Engineering an antibody Fv against N(4)-acetylcytidine amidohydrolase

A surface that mixes aromatic rings with amides and carboxylates poses a particular chemical problem: a binder must cover the nonpolar patches without stripping water from polar groups that then find no partner. The site considered here, on the N(4)-acetylcytidine amidohydrolase of Gallibacterium, is such a surface, built mostly from helices and loops.

The target sequence is: MKEITFYQCFRENILNGSKTITIRDDSEKDFKIGSIIDVFTFEQHQWFAKIKILAVTPIQFSQLTEMHAQQENMTLTELKQVIRQIYPNVEQLFVIHYQLVSTDGVNER

The starting antibody Fv is: VH: QVQLVQSGAEVKKPGSSVKVSCKASGYTFTKSTISWVRQAPGQGLEWIGGIDPRNGKTNYNAKFQGRVTITVDKSTTTAYMELSSLRSEDTAVYFCARGPPHRPHGPLFVWGQGTTVTVSS VL: DIQMTQSPSSLSASVGDRVTITCKASQSIDNSLAWYQQKPGKAPKFLIYAWLNDNSGVPDRFSGSGSGTDFTLTISSLQPEDFATYFCQQSYSSPATFGQGTKLEIK

This is the structural model for those sequences.
């Protein structure tokens, strides 16, 4: 896995550090721990950051907690709704922990 | 830049088939769905179906089930929609559009320019 | 199929007006609703998806609200380039379905 995308609405929270995990299905579980990958918006595929992958941990949808929601910068109700909108029938998920490495300061300046 | 470029206009006779292409660029083709939507003259939008390019799984509006086939070619990053047994009511502009992964009936973030299909009676 | 009903079917307004377009779903779709703008002879353009509140590709005068069955698109200060037909779309269940459209004419 060489890149990852996020919806535009999550960009600010990734850049300011309030969103420190992403929750994905099986198709995006194969990020190598320690790798630095490029981050793009989903809608327009615009690069905005590099992140370092810290961990990839399996989780069932039924096991999502308030701590996951806090790390996603949303309520648990909101988190479950967003996940079901993206992955409507998926129980087996993966929590990807990441660290912001660099940003596209050009677009913000 | 994400872009969907469709094949040109088609004029068809009733009972024939049409196959419209949609060339995608500017993103990882297998990490989005492609939907097809049509709009008859002066009418609203009608979702035909969608496909997940990763696995080729399709989801069709039951109205078109049995007459429509949606496919992808990953090597050319191109989606196709084939509509058979054409009738005059199938005269419309046909759009492809890029949606979220894993939800072929999802919101449609980027649209092709449209392909006019005219079925002469 | 989930039926989407837009109101009004058409309206005329002046530059600078606040405009509100309503979309009702025949059953709860949570907040799985998108809005599109379509100008004559052009493809629809994505505006808003209800759970994606911060969409920087769209002018700030466009905002969406609602959940469940009742949804609203608001244009806070109408501009000449906003002349278009607006569609809502539910993405909650297959098949995706659209409202019949609202034609906005600028006077």
């Amino acid at each position: 896995m060489k890149e990852i995308t996020f919806y535009q609405c999550f960009r600010e929270n990734i850049l300011n550090g309030s969103k420190t995990i992403t929750i994905r299905d099986d198709s995006e579980k194969d990020f190598k721990i320690g790798s630095i990958i490029d981050v793009f918006t989903f809608e327009q595929h615009q690069w905005f950051a590099k992140i370092k992958i810290l961990a990839v941990t399996p989780i069932q949808f039924s096991q999502l907690t308030e701590m996951h929601a806090q790390q996603e910068n949303m309520t648990l109700t909101e988190l479950k709704q967003v996940i079901r909108q993206i992955y409507p029938n998926v129980e087996q998920l993966f929590v990807i922990h990441y660290q912001l490495v660099s940003t596209d300061g050009v677009n913000e300046r | 830049q994400v872009q969907l470029v469709q094949s040109g206009a088609e004029v068809k006779k009733p009972g024939s088939s049409v196959k419209v292409s949609c060339k995608a660029s500017g993103y990882t083709f297998t990490k989005s769905t492609i939907s097809w939507v049509r709009q008859a003259p002066g009418q609203g939008l009608e979702w035909i179906g969608g496909i997940d390019p990763r696995n080729g799984k399709t989801n069709y509006n039951a109205k078109f089930q049995g007459r429509v086939t949606i496919t992808v070619d990953k090597s050319t990053t191109t989606a196709y929609m084939e509509l058979s047994s054409l009738r005059s009511e199938d005269t419309a502009v046909y759009f492809c559009a890029r949606g979220p992964p894993h939800r072929p009936h999802g919101p449609l973030f980027v649209w092709g320019q449209g392909t006019t299909v005219t079925v002469s009676s | 199929d989930i039926q989407m009903t837009q109101s009004p079917s058409s309206l005329s307004a002046s530059v600078g007006d606040r405009v509100t377009i309503t979309c009702k779903a025949s059953q709860s779709i949570d907040n799985s609703l998108a809005w599109y703008q379509q100008k004559p002879g052009k493809a629809p353009k994505f505006l808003i998806y209800a759970w994606l509140n911060d969409n920087s590709g769209v002018p700030d005068r466009f905002s969406g609200s609602g959940s469940g069955t009742d949804f609203t698109l608001t244009i806070s200060s109408l501009q000449p380039e906003d002349f278009a037909t607006y569609f809502c779309q539910q993405s909650y269940s297959s098949p995706a379905t659209f409202g019949q459209g609202t034609k906005l004419e600028i006077k």

All structures and binding outcomes described here come from computation, not from experiment. Residues are numbered sequentially along each chain, rather than by an antibody convention. Antibody residues carry the prefix VH or VL, and unprefixed residues belong to the target. Each design is compared with its parent, the best design up to that point.

In the starting complex, the third hypervariable loop of VH (CDR-H3) reaches the target's F42 and E43, along with D25 and the stretch from R84 to P88. CDR-L2 lies against the regions around C9 and Q85, both helical residues.

The first design makes the replacement VL D54M. The original aspartate rests against C9, close to the like charge of E12. Predicted affinity is lower, and the parent is kept. Methionine reaches Y7, C9 and F10, but VL W51 loses its contacts with Y7 and F10, and VH H102 leaves Y87. These losses may outweigh any relief of charge repulsion.

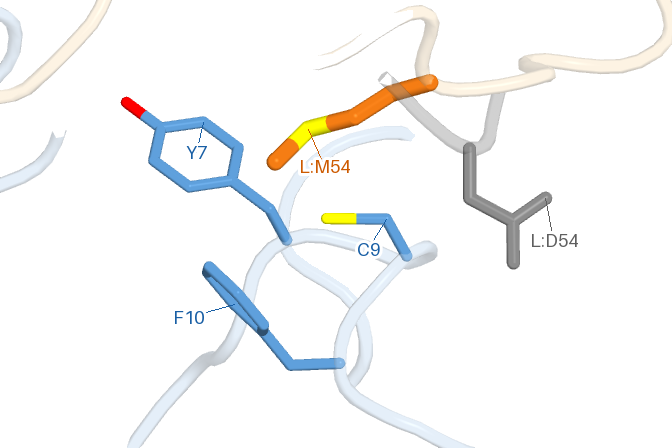
VL D54M is shown with the old binder laid onto the new pose, the old side chain in gray, the new one in orange, and target Y7, C9 and F10 in blue. In every panel, a dashed line is a polar contact in that particular model; some don't hold up in repeat predictions, and the text doesn't count them.

The next design combines VH F109W with VL L52Y. The phenylalanine lies against Y7, F42 and E43, and the leucine against Y7 and C9. The pair ranks lower than the parent. Both new rings preserve those contacts, the tyrosine adds a hydrogen bond to E43, and VL W51 now meets C9. The contacts do not explain the decline, which shows that adding interactions need not improve a design.

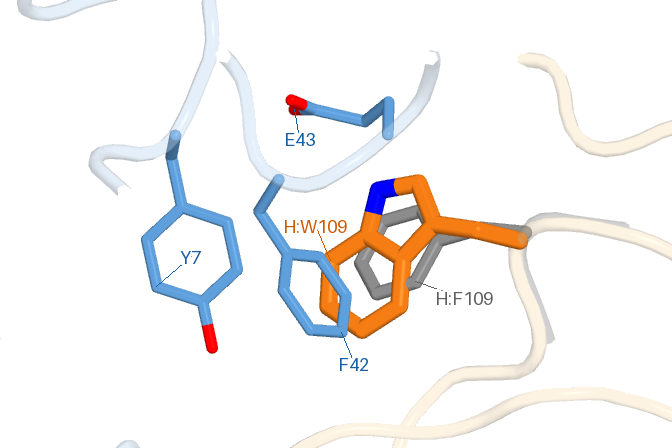
VH F109W is shown beside target Y7, F42 and E43.

VL W51F/L52F alters neighboring positions in CDR-L2. The tryptophan spans Y7, F10, V82, Q85 and I86 and hydrogen-bonds to Q85, while the leucine touches Y7 and C9. The modelled interaction gets stronger, and this design becomes the parent. VL F51 settles against Q81, V82 and Q85, and VL F52 covers Y7 and C9. Around Q85, VH R103 gains a hydrogen bond and VL Y49 gains packing, although VL N31 loses its hydrogen bond. The smaller ring at VL 51 may let other residues close around this glutamine, but the contributions of the replacements cannot be separated.

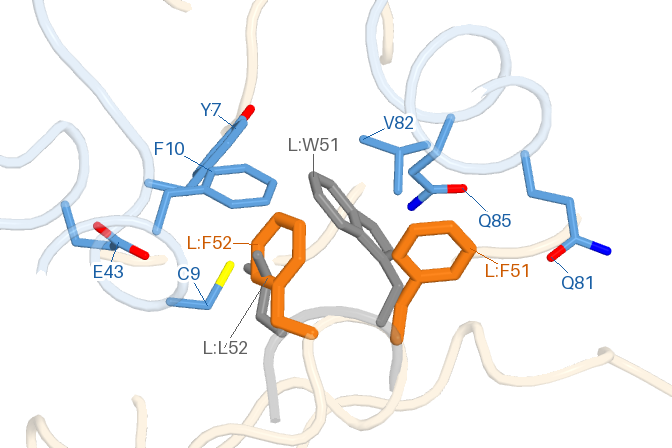
VL W51F/L52F is shown among target Y7, C9, F10, E43, Q81, V82 and Q85.

On this parent, VH R103L is paired with VL D54F. The arginine lies along Q85 and hydrogen-bonds to it, and the aspartate contacts C9. The calculation strongly disfavors the combination. Leucine meets P88 instead of Q85, and phenylalanine turns to Y7 and E43. Despite some gains in CDR-H1, the hydrogen bonds from VL Y49 to Q85 and from VH H102 to D25 disappear. Nonpolar contact seems a poor substitute for these polar interactions.

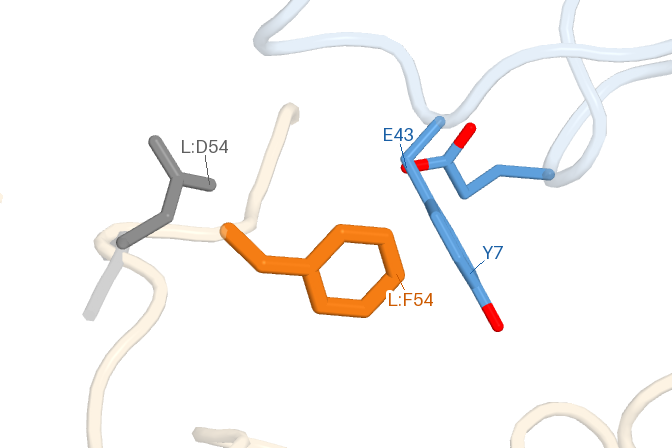
VL D54F is shown near target Y7 and E43, with the old binder laid onto the new pose.

VH K57E reverses the charge of a CDR-H2 residue that has no persistent contact with the target. Predicted affinity is essentially unchanged, and the replacement is not retained. The glutamate makes no lasting contact either, so charge probably matters little here.

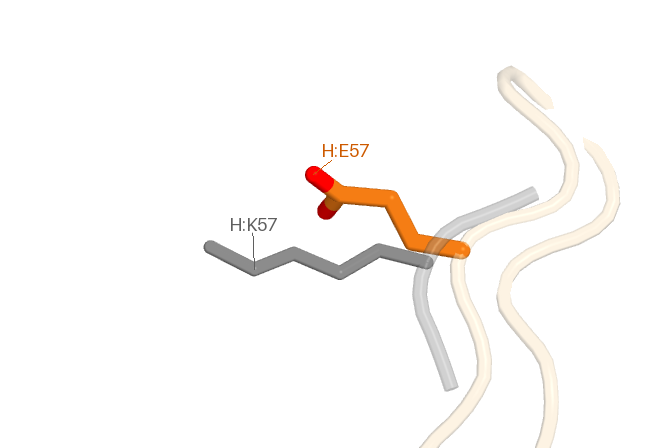
VH K57E is shown with no target residue near enough to draw.

VL F52Y adds a hydroxyl to the ring that covers Y7 and C9. The predicted effect is strongly negative. Tyrosine keeps the same partners, yet VL Y49 no longer packs against Q85, nor VL F51 against Q81. The hydroxyl may be hard to accommodate without shifting its neighbors, an inference consistent with the earlier design that also placed tyrosine here.

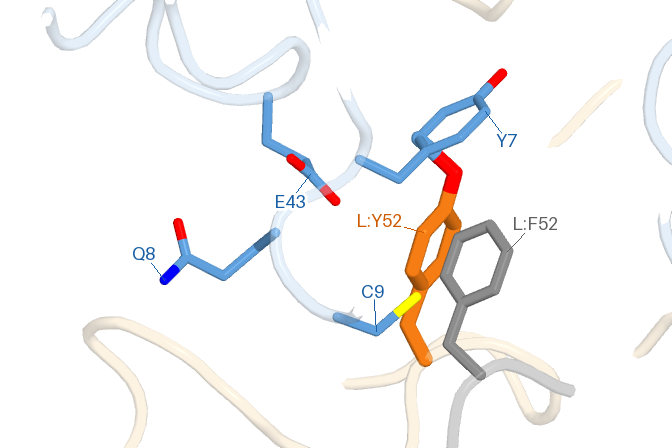
VL F52Y is shown with target Y7, Q8, C9 and E43.

In VL S32T/F51Y, the serine being replaced only grazes Q85, whereas the phenylalanine sits against Q81, V82 and Q85. This design ranks far lower. Threonine remains at the margin, and tyrosine keeps V82 and Q85 while forming a hydrogen bond to the backbone of Q81. VH R103, however, loses its hydrogen bond to Q85. The added bulk of either replacement could disturb the fit around that residue.

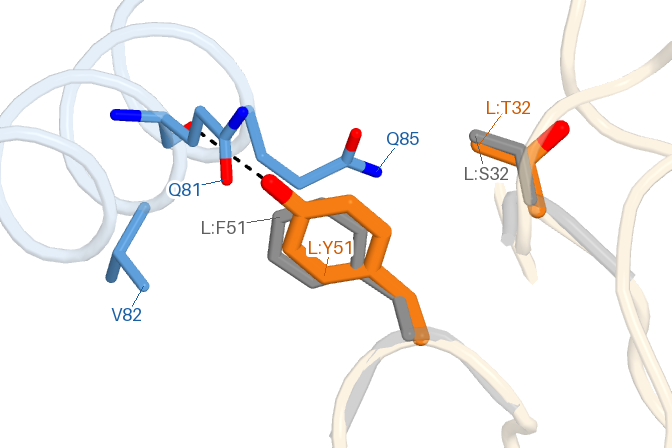
VL S32T/F51Y is shown beside target Q81, V82 and Q85.

VL Y49Q replaces a framework tyrosine that both packs against Q85 and hydrogen-bonds to it. The modelled interaction gets weaker. Glutamine merely brushes Y7 and E43, and the bond from VH R103 to Q85 is lost, although VL F52 gains F10 and V82 and VH Y27 gains H45. A shorter, flexible amide probably cannot support Q85 as the rigid phenol does.

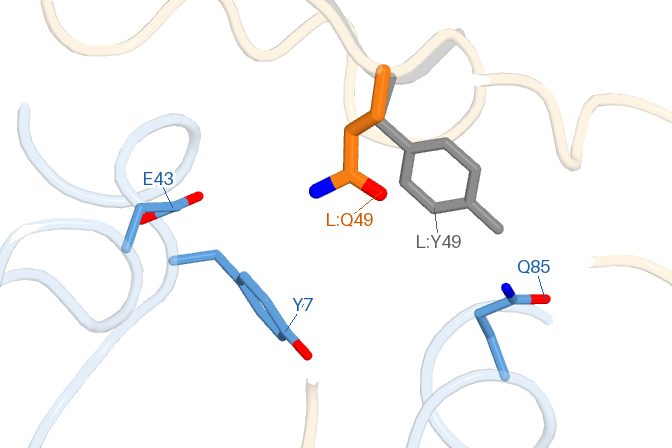
VL Y49Q is shown with target Y7, E43 and Q85.

Another design joins VH Y27L to VL Y49R. The VH tyrosine has only a glancing contact with H45, while the VL tyrosine engages Q85 as before. Predicted affinity is much lower. Leucine stays marginal at H45, arginine scarcely reaches Y7 and Q85, and VH R103 again loses its bond to Q85. Both variants at VL 49 thus suggest a need for the tyrosine, though the VH replacement may share the cost here.

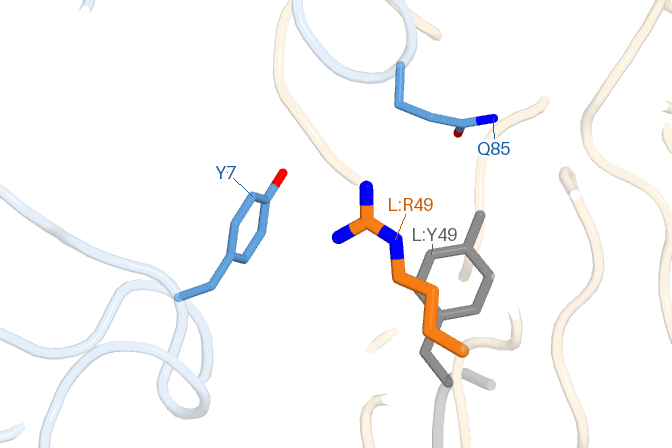
VL Y49R is shown near target Y7 and Q85.

VH S32I puts a branched hydrocarbon in place of a CDR-H1 serine that just reaches F42. It is heavily disfavored by the calculation. Isoleucine does pack against F42, but elsewhere the bond between VH R103 and Q85 is lost. Filling space at one part of an interface may displace the binder at another.

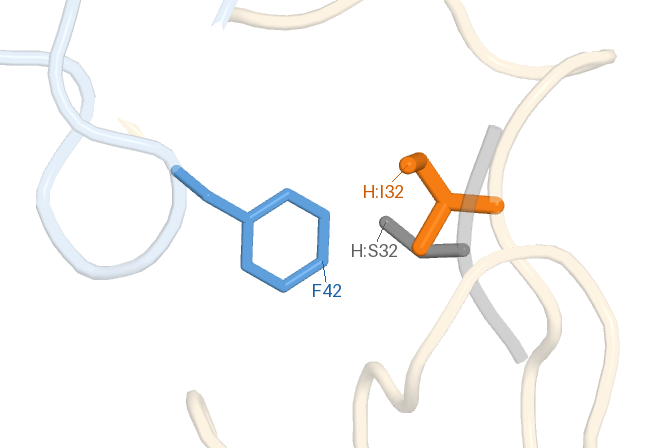
VH S32I is shown beside target F42.

VH G26N gives a side chain to a glycine that lightly touches H45. The predicted effect is neutral, so the parent stays. Asparagine is just as peripheral, and a new hydrogen bond from VH K31 to the backbone of S27 brings no evident benefit.

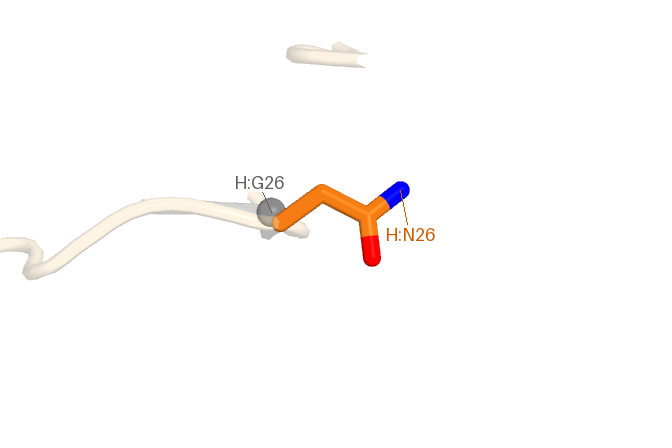
VH G26N is shown without target residues, none being close enough to draw.

VH D52N converts a carboxylate to an amide at a CDR-H2 position with no stable target contact. The calculation favors it, and it is carried forward. Asparagine has no stable contact either, so direct interactions do not explain the gain. Removing a negative charge might help near a site containing D25 and E28, or the amide might alter the loop's conformation.

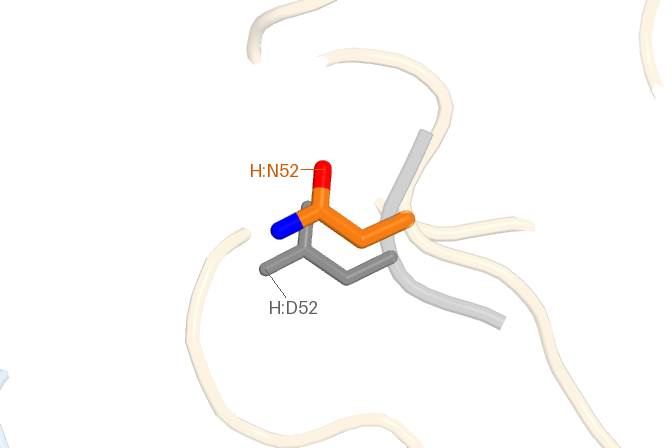
VH D52N is shown with no target residue within drawing range.

VH T33G/G56D removes a side chain in CDR-H1 and adds one in CDR-H2. Neither original residue holds a contact with the target. Predicted affinity is higher, and both replacements enter the parent. The new residues also stay clear of the target, while VH K31 gains a hydrogen bond to the backbone of S27. That bond also appeared with VH G26N, to no advantage, so it is an insufficient explanation. A change in loop shape, from either replacement, is possible.

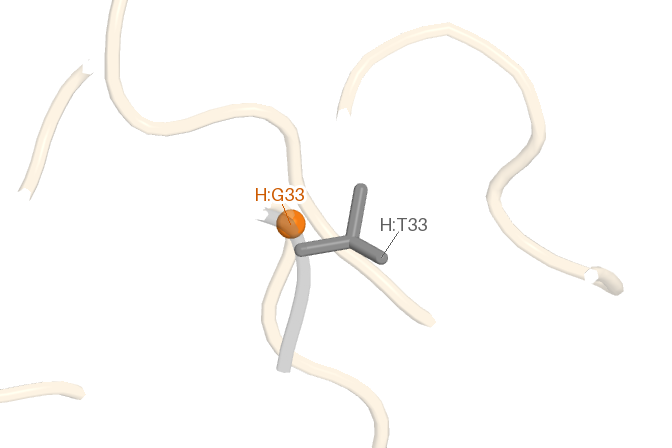
VH T33G is shown, with no target residue close enough to include.

The following design combines VH R54L with VL S56N. The arginine rests on S27, and the serine hydrogen-bonds to Q8. It ranks about level with the parent and is not adopted. Leucine makes only faint contact with S27, while asparagine switches to E43, packing against it and forming a hydrogen bond. VL F52 gains F10, and VH R98 loses its packing against F42. The gains and losses may roughly cancel.

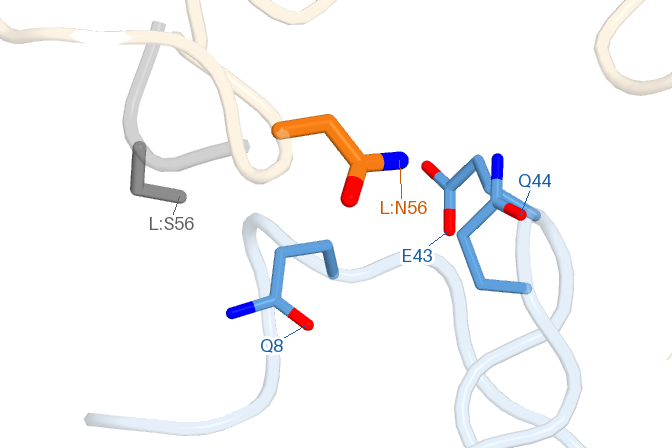
VL S56N is shown with target Q8, E43 and Q44, the old binder laid onto the new pose.

VH R98E reverses a charge at the base of CDR-H3, where arginine lies against F42 and hydrogen-bonds to the backbone of F42 and E43. Predicted affinity is far lower. The variant cannot be placed reliably on the target, so its contacts are unknown. Glutamate cannot donate hydrogen bonds to backbone carbonyls and would bring negative charge toward E43, which plausibly removes an anchor.

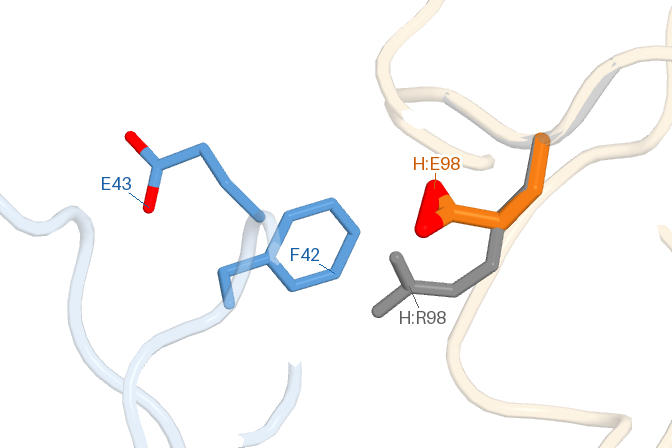
VH R98E is shown beside target F42 and E43, with the variant laid onto the parent's pose.

VL S32F/F51L replaces a serine that, in the present parent, hydrogen-bonds to Q85, together with the ring lying on Q81, V82 and Q85. The modelled interaction gets much weaker. Leucine keeps the ring's partners, but VL F32 offers Q85 only packing, and VH R103 loses its bond to the Q85 side chain. The glutamine amide may end up covered but short of polar partners.

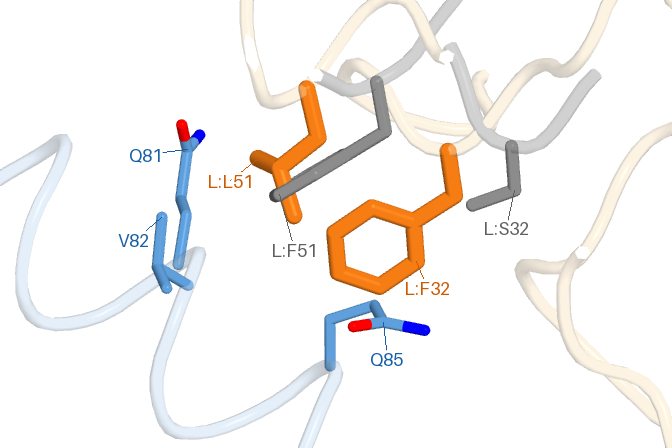
VL S32F/F51L is shown against target Q81, V82 and Q85.

VH R103H is next combined with VL D54Y. The arginine lies along Q85 and bonds to both its backbone and its side chain, while the aspartate touches C9. The predicted effect is large and negative. Histidine keeps the backbone bond and meets P88, but gives up the side-chain bond. Tyrosine remains on C9, and VH K31 loses its bond to S27. Histidine may lack the necessary reach, although a larger residue at VL 54 could also be responsible, given the result with methionine.

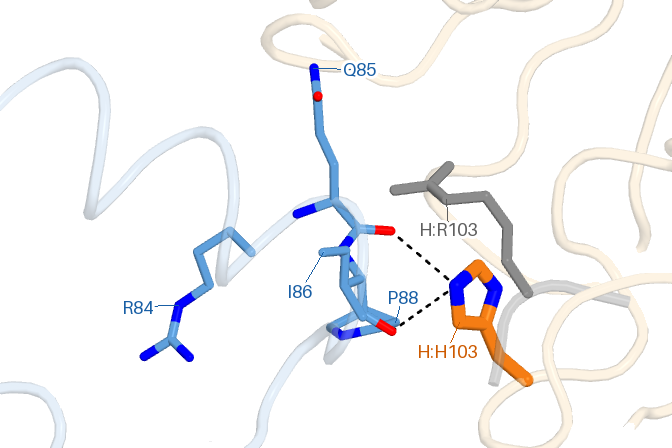
VH R103H is shown with target R84, Q85, I86 and P88.

VL F51W/F52L restores the starting residues in place of the phenylalanines, of which the first contacts Q81, V82 and Q85 and the second Y7 and C9. The design ranks lower than its parent. Tryptophan spreads over Y7, V82, Q85 and I86, and leucine retains only Y7. Q85 loses its side-chain bond to VH R103 and its packing with VL Y49, the interactions that arrived with the phenylalanines. This reversal supports the inference that the pair helps organize its neighbors.

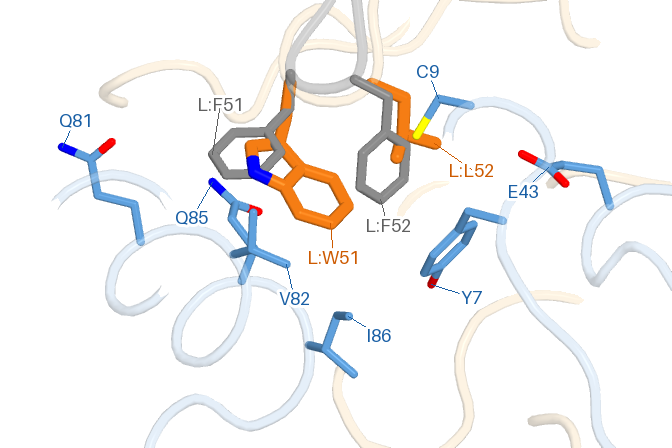
VL F51W/F52L is shown among target Y7, C9, E43, Q81, V82, Q85 and I86.

The best design overall carries VH T33G/D52N/G56D and VL W51F/L52F. Its predicted affinity is far higher than that of the starting Fv, and its interface is modelled with confidence.

Its sequence is: VH: QVQLVQSGAEVKKPGSSVKVSCKASGYTFTKSGISWVRQAPGQGLEWIGGINPRNDKTNYNAKFQGRVTITVDKSTTTAYMELSSLRSEDTAVYFCARGPPHRPHGPLFVWGQGTTVTVSS VL: DIQMTQSPSSLSASVGDRVTITCKASQSIDNSLAWYQQKPGKAPKFLIYAFFNDNSGVPDRFSGSGSGTDFTLTISSLQPEDFATYFCQQSYSSPATFGQGTKLEIK

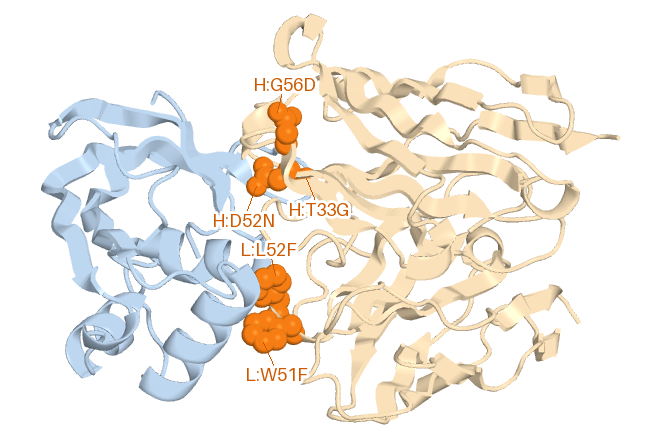
The whole final complex is shown with the target in pale blue, the binder in pale orange, and side chains that differ from the start as orange spheres.

Against this target, the predictions favor a binder that surrounds Q85 with well-placed polar partners: a long arginine at VH 103, a tyrosine at VL 49 and a small serine at VL 32. Loss of the arginine's bond to the Q85 side chain recurs among the disfavored designs, even when the replacement lies elsewhere. Beside this cluster, the calculation prefers a pair of phenylalanines, with VL 51 on Q81, V82 and Q85 and VL 52 on Y7 and C9. The loop bearing F42 and E43 calls for the hydrogen-bond donors of VH R98, accompanied by packing from VH P101 and VH F109. Away from direct contact, asparagine at VH 52 and the combination of glycine at VH 33 with aspartate at VH 56 are favored for reasons that remain uncertain.

The predictions argue against an acid at VH 98, a bulky branch at VH 32, a ring hydroxyl at VL 52, removal of the VL 49 tyrosine, and large nonpolar or aromatic residues at VL 54. They favor preserving the polar contacts to Q85 and the F42 loop over simply covering more of the target.